Researcher: The target is a bacterial toxin, or possibly one domain of it: MPNSYTNSKQAEKDINHITKRSMADFGEVQTDKYLEGLAEALIKISLAPKLGRRFIHGETQQTYLYYRYISHIIYYRERKNDIFIIRILHTKMLPKKHL

The starting design is a nanobody: QWQLVESGGGLVQAGGSLRLSCTASGFTYRISVAGWYRQTAGNEREWVADIGLANSTEYADSVKGRFTISRDNAKNTVYLQMNSLKPEDTAVYYCAAAARIRGRLVAYWGQGTPVTVSS

Computed backbone of the complex, before any changes:
Amino acid sequence: MPNSYTNSKQAEKDINHITKRSMADFGEVQTDKYLEGLAEALIKISLAPKLGRRFIHGETQQTYLYYRYISHIIYYRERKNDIFIIRILHTKMLPKKHL
Amino acid sequence: QWQLVESGGGLVQAGGSLRLSCTASGFTYRISVAGWYRQTAGNEREWVADIGLANSTEYADSVKGRFTISRDNAKNTVYLQMNSLKPEDTAVYYCAAAARIRGRLVAYWGQGTPVTVSS
Repeated sequence: MPNSYTNSKQAEKDINHITKRSMADFGEVQTDKYLEGLAEALIKISLAPKLGRRFIHGETQQTYLYYRYISHIIYYRERKNDIFIIRILHTKMLPKKHL
Repeated sequence: QWQLVESGGGLVQAGGSLRLSCTASGFTYRISVAGWYRQTAGNEREWVADIGLANSTEYADSVKGRFTISRDNAKNTVYLQMNSLKPEDTAVYYCAAAARIRGRLVAYWGQGTPVTVSS
């Protein structure tokens, strides 16, 4: 059974951005807790991809899944052997502008 | 290499209770996130509950108030207390758990333990 995920290059950059902002706003202890929980959420959706809701991008007609983790939404799609993490965006960001 | 072993499944009457256990053996790393999933024939595995390193818990709507997930880190064991069981809870229950190994979260599935709830 597949139980893994692969981050896109954009998703890696998103994680770096989240880390830098959280360090500036909340410091190391809170940032470490947030990132550990984010990593746990990524494993959780890799084990059960249907926990995410379906989203169809209006301009591209591509189907994505999304799953909320606190202040961020994880956008992903299923692949044969894993899930592919497309973006991890703040809940206030519009998906069509950033997908 | 580490293995997850589920136990505690069986046959129980509706309204009854079972406690499932999932023990990680051959493993010295702390379990990070762990969860319980269930599967009926011809269907995909359904998430039931999970528990994170900080003991944060989440439950599927269908089991909230009836099932409780917990963990004992000293025994590397995760539990699912299932109360007020219904026939629709009949399934094979699987444990999955992840640990951070050399900086990476790595997850594994257990073999499954069958639960039958008779009316």

How does it sit on the toxin?

Modeller: All structures and binding changes here are computed predictions, unconfirmed by measurement. Numbering runs sequentially along each chain, without an antibody scheme.

The nanobody lies along a helical face. At the acidic end, binder S32 hydrogen-bonds to target E36 and E40, the backbone of binder L53 also bonds to E40, and binder R100 forms a salt bridge with E36. Binder D50 and E58 pair with target K44. Binder V33, A96, L105 and A107 cover the hydrophobic patch around target I43 and L47, helped by framework residues Y37, W47 and W109.

Researcher: What does S32Y do in CDR1?

Modeller: The serine hydrogen-bonds to target E36 and E40. With tyrosine, predicted affinity decreases sharply. No reliable pose emerges, so the reason is an inference: a ring probably cannot fit where the short side chain places its hydroxyl. The starting design remains the baseline.

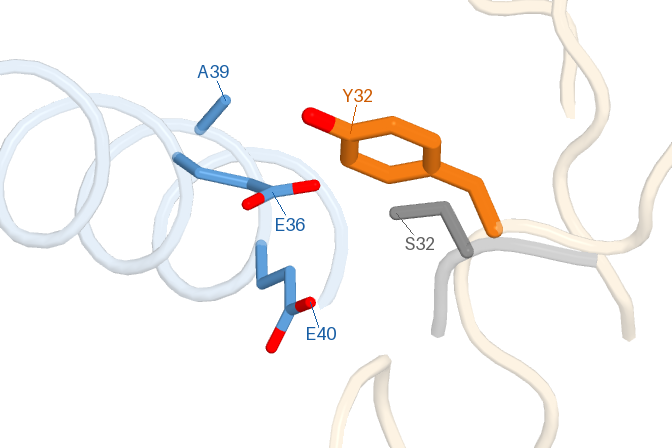
S32Y beside target E36, A39 and E40, with the old side chain gray, the new one orange and target residues blue. Each close-up shows one of several predicted models, with close polar atoms joined by dashes; the text counts only contacts that most of the models share.

Researcher: What about A96L with A107G, both in CDR3?

Modeller: Both alanines rest against target L47, and A107 also touches target I43 and makes a backbone hydrogen bond to target N3. The variant comes out far behind in the prediction, with no dependable placement. Leucine may crowd the patch, while glycine removes a methyl group and may loosen the loop, but their effects cannot be separated.

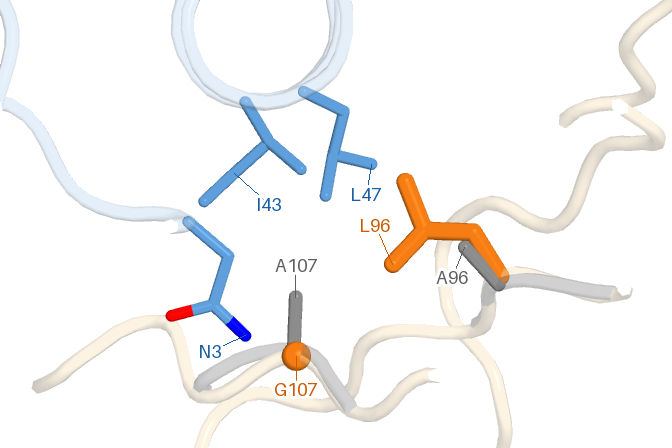
A96L and A107G laid onto the earlier design's pose, with target N3, I43 and L47.

Researcher: And L105F?

Modeller: This CDR3 leucine lies across target A39, E40 and I43. Phenylalanine is predicted to impair binding severely. Its contacts are uncertain, but since both residues are hydrophobic, shape is the likely issue: a flat ring may fit the helix less well than a branched chain.

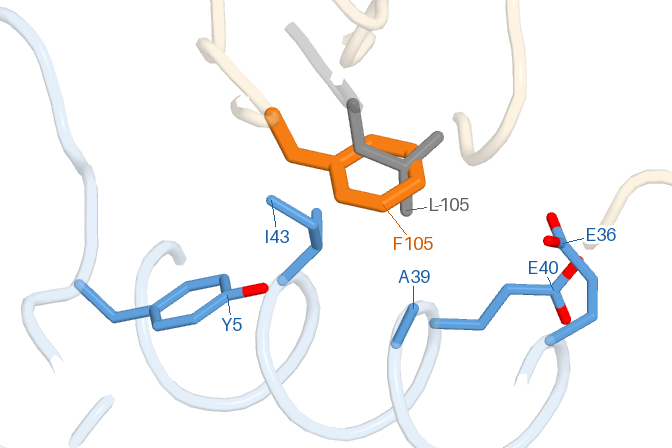
L105F with target Y5, E36, A39, E40 and I43.

Researcher: How does L105Y compare with the baseline?

Modeller: It replaces the same leucine on target A39, E40 and I43, and it underperforms badly in silico. The complex has no well-defined arrangement. Adding a hydroxyl near the glutamates apparently does not compensate for the ring's bulk.

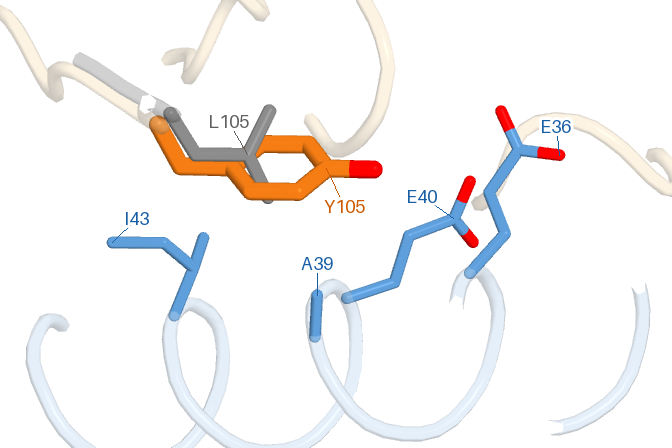
L105Y with target E36, A39, E40 and I43.

Researcher: What happens with S56D in CDR2?

Modeller: The serine has no consistent contact with the toxin. Predicted affinity increases, and this variant becomes the baseline. The aspartate sits near target E40, a like charge that would ordinarily repel it, so the contacts do not explain the gain.

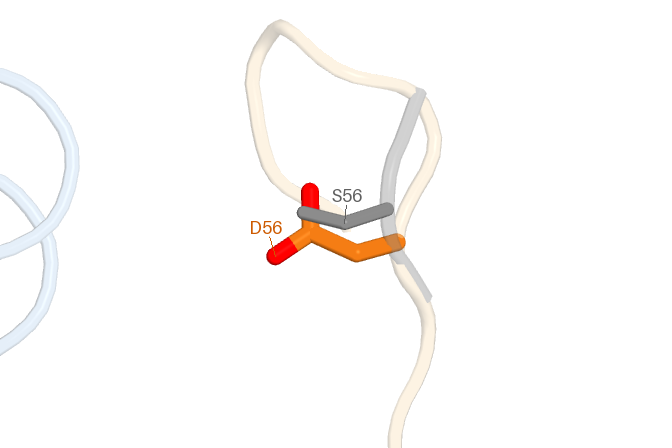
S56D, with no target residue near enough to be drawn.

Researcher: With D56 in place, what does D50E do?

Modeller: Binder D50, in CDR2, lies against target K44 and forms a salt bridge with it. The glutamate variant is expected to be a much weaker binder, and it cannot be placed with confidence. The charge is unchanged, which suggests that the site depends on aspartate's shorter reach.

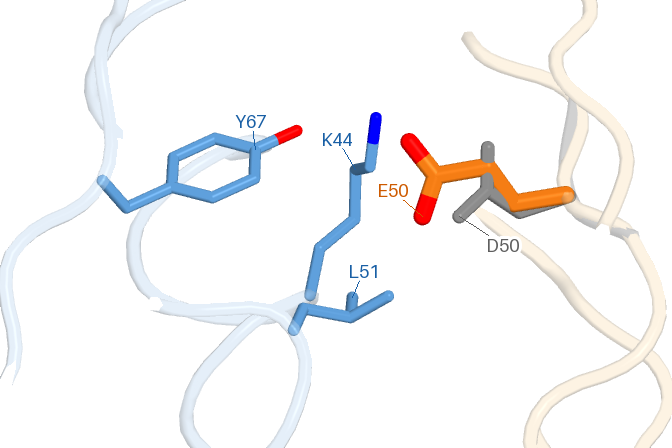
D50E laid onto the earlier design's pose, with target K44, L51 and Y67.

Researcher: How about G52K together with L105Y?

Modeller: G52 in CDR2 only grazes target E40, while L105 covers target A39, E40 and I43. The pair comes out far behind in the prediction, without a trustworthy pose. L105Y was already damaging alone, so this says little about lysine, except that a positive charge near E40 does not rescue it.

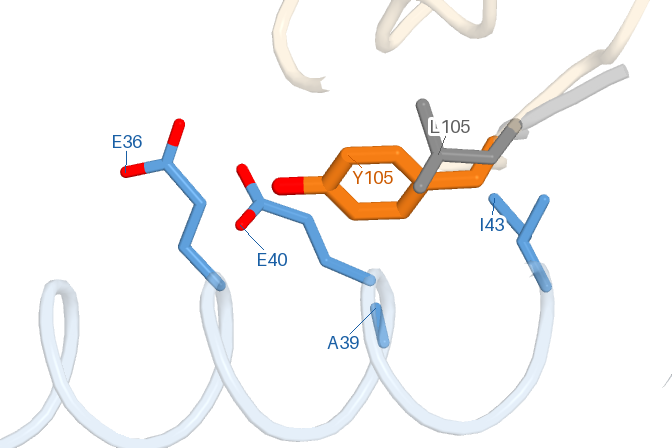
L105Y near target E36, A39, E40 and I43.

Researcher: What does R100N do in CDR3?

Modeller: The arginine forms a salt bridge with target E36. Predicted affinity decreases steeply, and the binding geometry is unresolved. Asparagine is neutral and much shorter, so it probably supplies neither the charge nor the reach for that pairing.

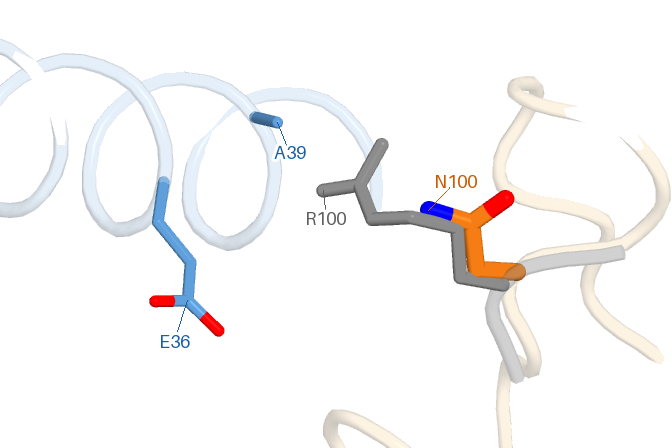
R100N with target E36 and A39.

Researcher: And V33H combined with A98F?

Modeller: In this baseline, V33 in CDR1 nestles among target E40, I43 and K44, and A98 in CDR3 just brushes I43. Together the mutations are predicted to impair binding greatly. No clear pose results. Two rings may overfill the space around I43, and histidine adds polarity there, but neither mutation can be singled out.

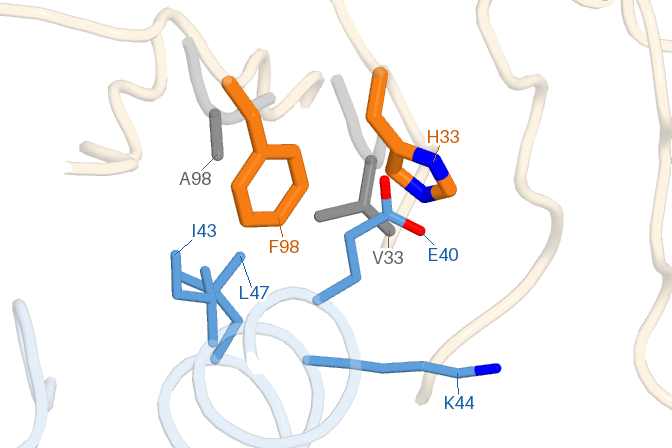
V33H and A98F with target E40, I43, K44 and L47.

Researcher: What about L105F with A107S?

Modeller: The leucine contacts target A39, E40 and I43, and the alanine meets target N3, I43 and L47. This variant underperforms the baseline by a wide margin in silico, and its position on the toxin is uncertain. L105F could account for that alone, so the serine's part is unclear from this pair.

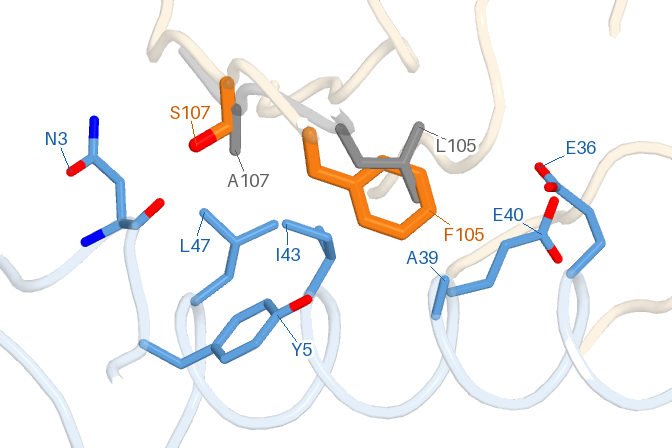
L105F and A107S laid onto the earlier design's pose, with target residues including N3, A39, E40, I43 and L47.

Researcher: How does A98I fare?

Modeller: The alanine makes only glancing contact with target I43. With isoleucine, the design is expected to be a far weaker binder, and no convincing complex forms. Light contact need not mean spare room: a branched side chain may collide with the helix or disturb its own loop.

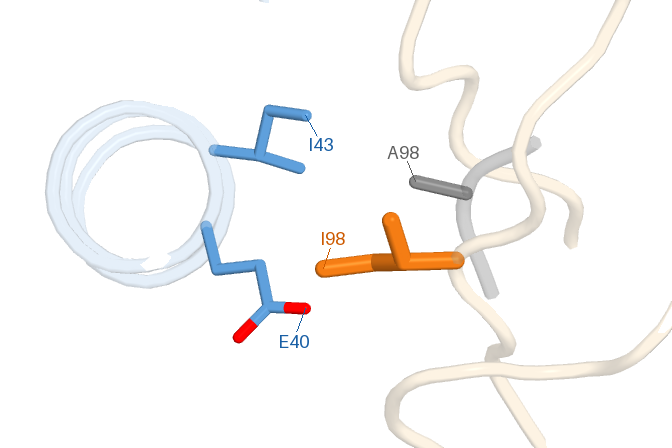
A98I with target E40 and I43.

Researcher: What does S32H do?

Modeller: In the current baseline, the serine hydrogen-bonds to target E40. Histidine comes out far behind in the prediction, leaving no reliable contacts to inspect. Like tyrosine, it can form hydrogen bonds, so the two results suggest that small size matters here.

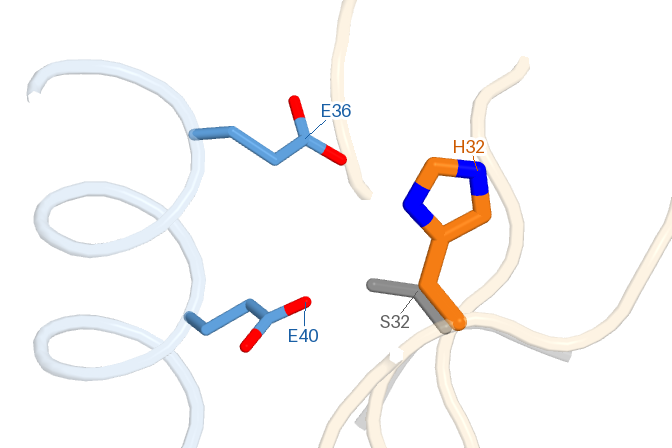
S32H with target E36 and E40.

Researcher: And D50W?

Modeller: This replaces the aspartate paired with target K44. Predicted affinity decreases drastically, and the pose is indeterminate. Tryptophan removes the charge and adds considerable bulk. Taken with D50E, that points to a site suited to a short acidic side chain.

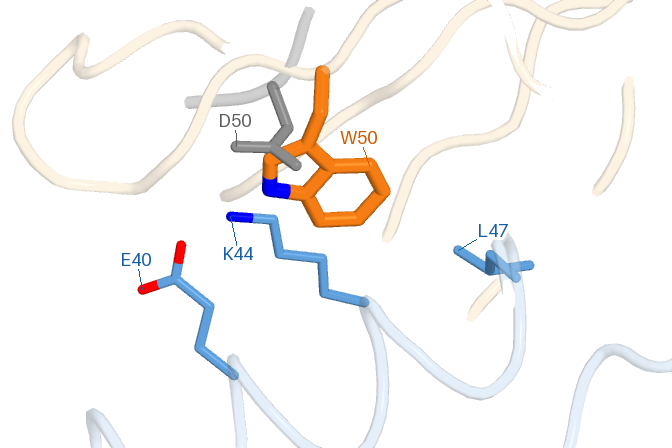
D50W with target E40, K44 and L47.

Researcher: What does A107S do by itself?

Modeller: The alanine sits on target I43 and L47, with its backbone bonded to target N3. Serine is predicted to impair binding heavily, with no settled pose. It could in principle keep the backbone bond, so the likelier cost is burying a hydroxyl against two hydrophobic side chains.

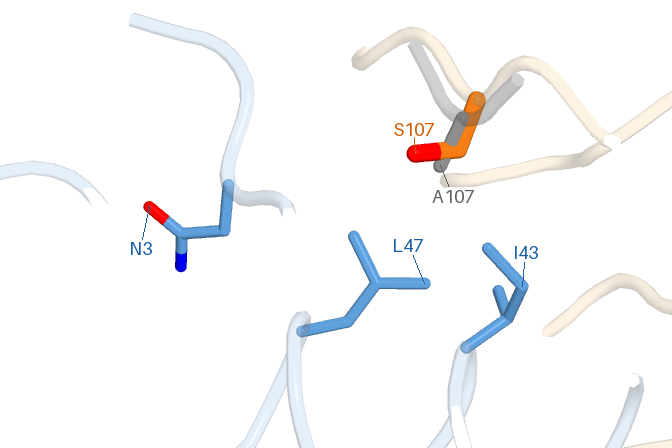
A107S with target N3, I43 and L47.

Researcher: What about L53Y in CDR2?

Modeller: The leucine hydrogen-bonds to target E40 through its backbone. Tyrosine outperforms it in silico and joins D56 in the baseline. The backbone bond persists and no new side-chain contact appears, so the interface offers no evident reason for the improvement.

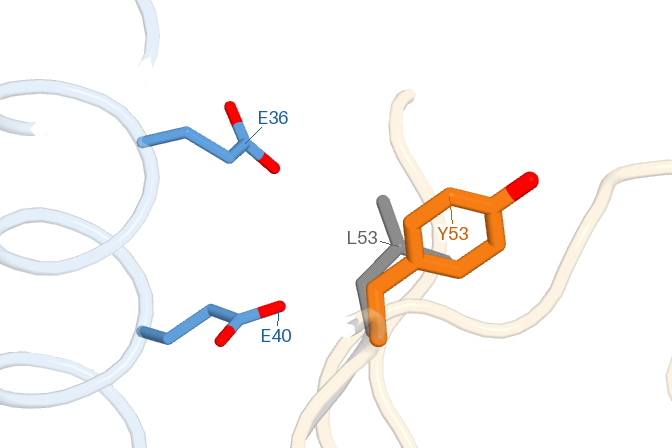
L53Y with target E36 and E40.

Researcher: What happens with G52T and Y53S together?

Modeller: The glycine lightly touches target E40, and the tyrosine holds the backbone bond to it. The variant comes out ahead in the prediction and becomes the baseline.

Binder T52 still only skims E40, but S53 keeps the backbone bond and adds a side-chain hydrogen bond to that glutamate. The backbone of binder V33 now bonds to E40 as well, and binder D56 is no longer close to its charge. The carboxylate seems better accommodated, though neither mutation can take the credit alone.

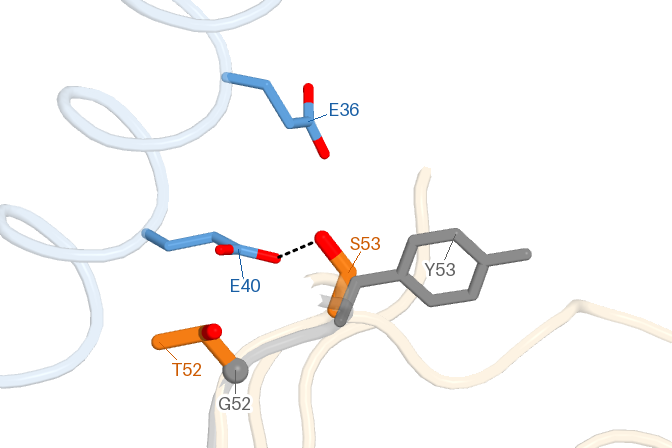
G52T and Y53S with target E36 and E40.

Researcher: And T52H?

Modeller: The threonine has only marginal contact with target E40. With histidine, the design is expected to be a much weaker binder, so T52 stays.

The histidine hydrogen-bonds to and presses against target E40 and K44, and binder Y37 gains contact with target A48. However, binder V33 loses its backbone bond to E40, and binder A98 loses the packing it has in this baseline against target I43. The ring may shift the nanobody, giving up interactions worth more than those it adds.

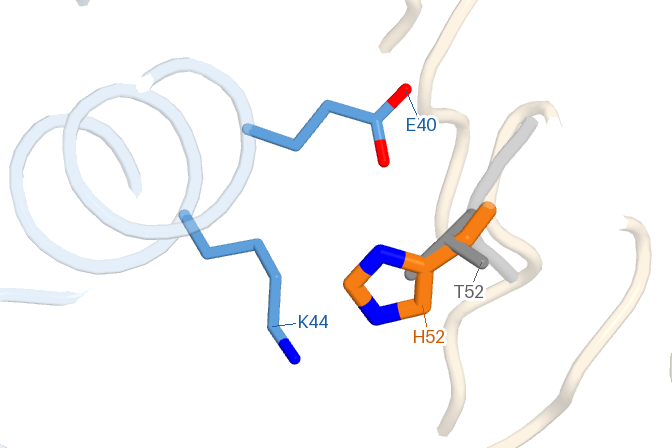
T52H with target E40 and K44.

Researcher: Which design ranks best overall?

Modeller: The one carrying G52T, L53S and S56D relative to the start. It comes out far ahead of the starting design in the prediction, with a confidently modelled interface. Its sequence is: QWQLVESGGGLVQAGGSLRLSCTASGFTYRISVAGWYRQTAGNEREWVADITSANDTEYADSVKGRFTISRDNAKNTVYLQMNSLKPEDTAVYYCAAAARIRGRLVAYWGQGTPVTVSS

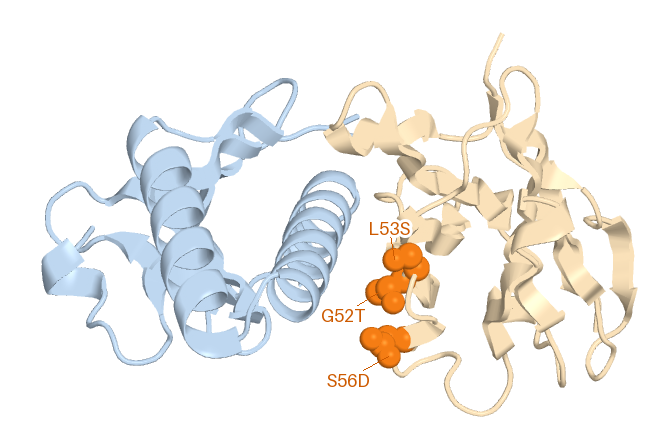
The whole final complex, with the target pale blue, the binder pale orange and the side chains that differ from the start as orange spheres.

Researcher: What does this target want from a binder?

Modeller: The predictions favor compact hydrogen-bond donors around target E40, supplied by binder S32 and S53 and the backbones of V33 and S53. T52 is favored in combination with S53, and D56 is favored for reasons the contacts leave open.

They also favor complementary charges of suitable length: a long arginine at binder position 100 for target E36, and a short aspartate at 50, alongside E58, for target K44. Binder E44 also pairs with target K50 in the best design, though no variant tests it.

Over target I43 and L47, they favor closely fitted nonpolar side chains: valine at binder position 33, leucine at 105, and alanines at 96, 98 and 107, flanked by framework Y37 and W109. The evidence for 33 and 96 comes only from paired mutations.

The changes to avoid, as modelled, are rings at binder positions 32, 50, 52 and 105, a longer acid at 50, extra bulk at 98, a short neutral residue at 100 and a hydroxyl at 107. On this helical face, even a conservative substitution can cost a great deal of predicted affinity.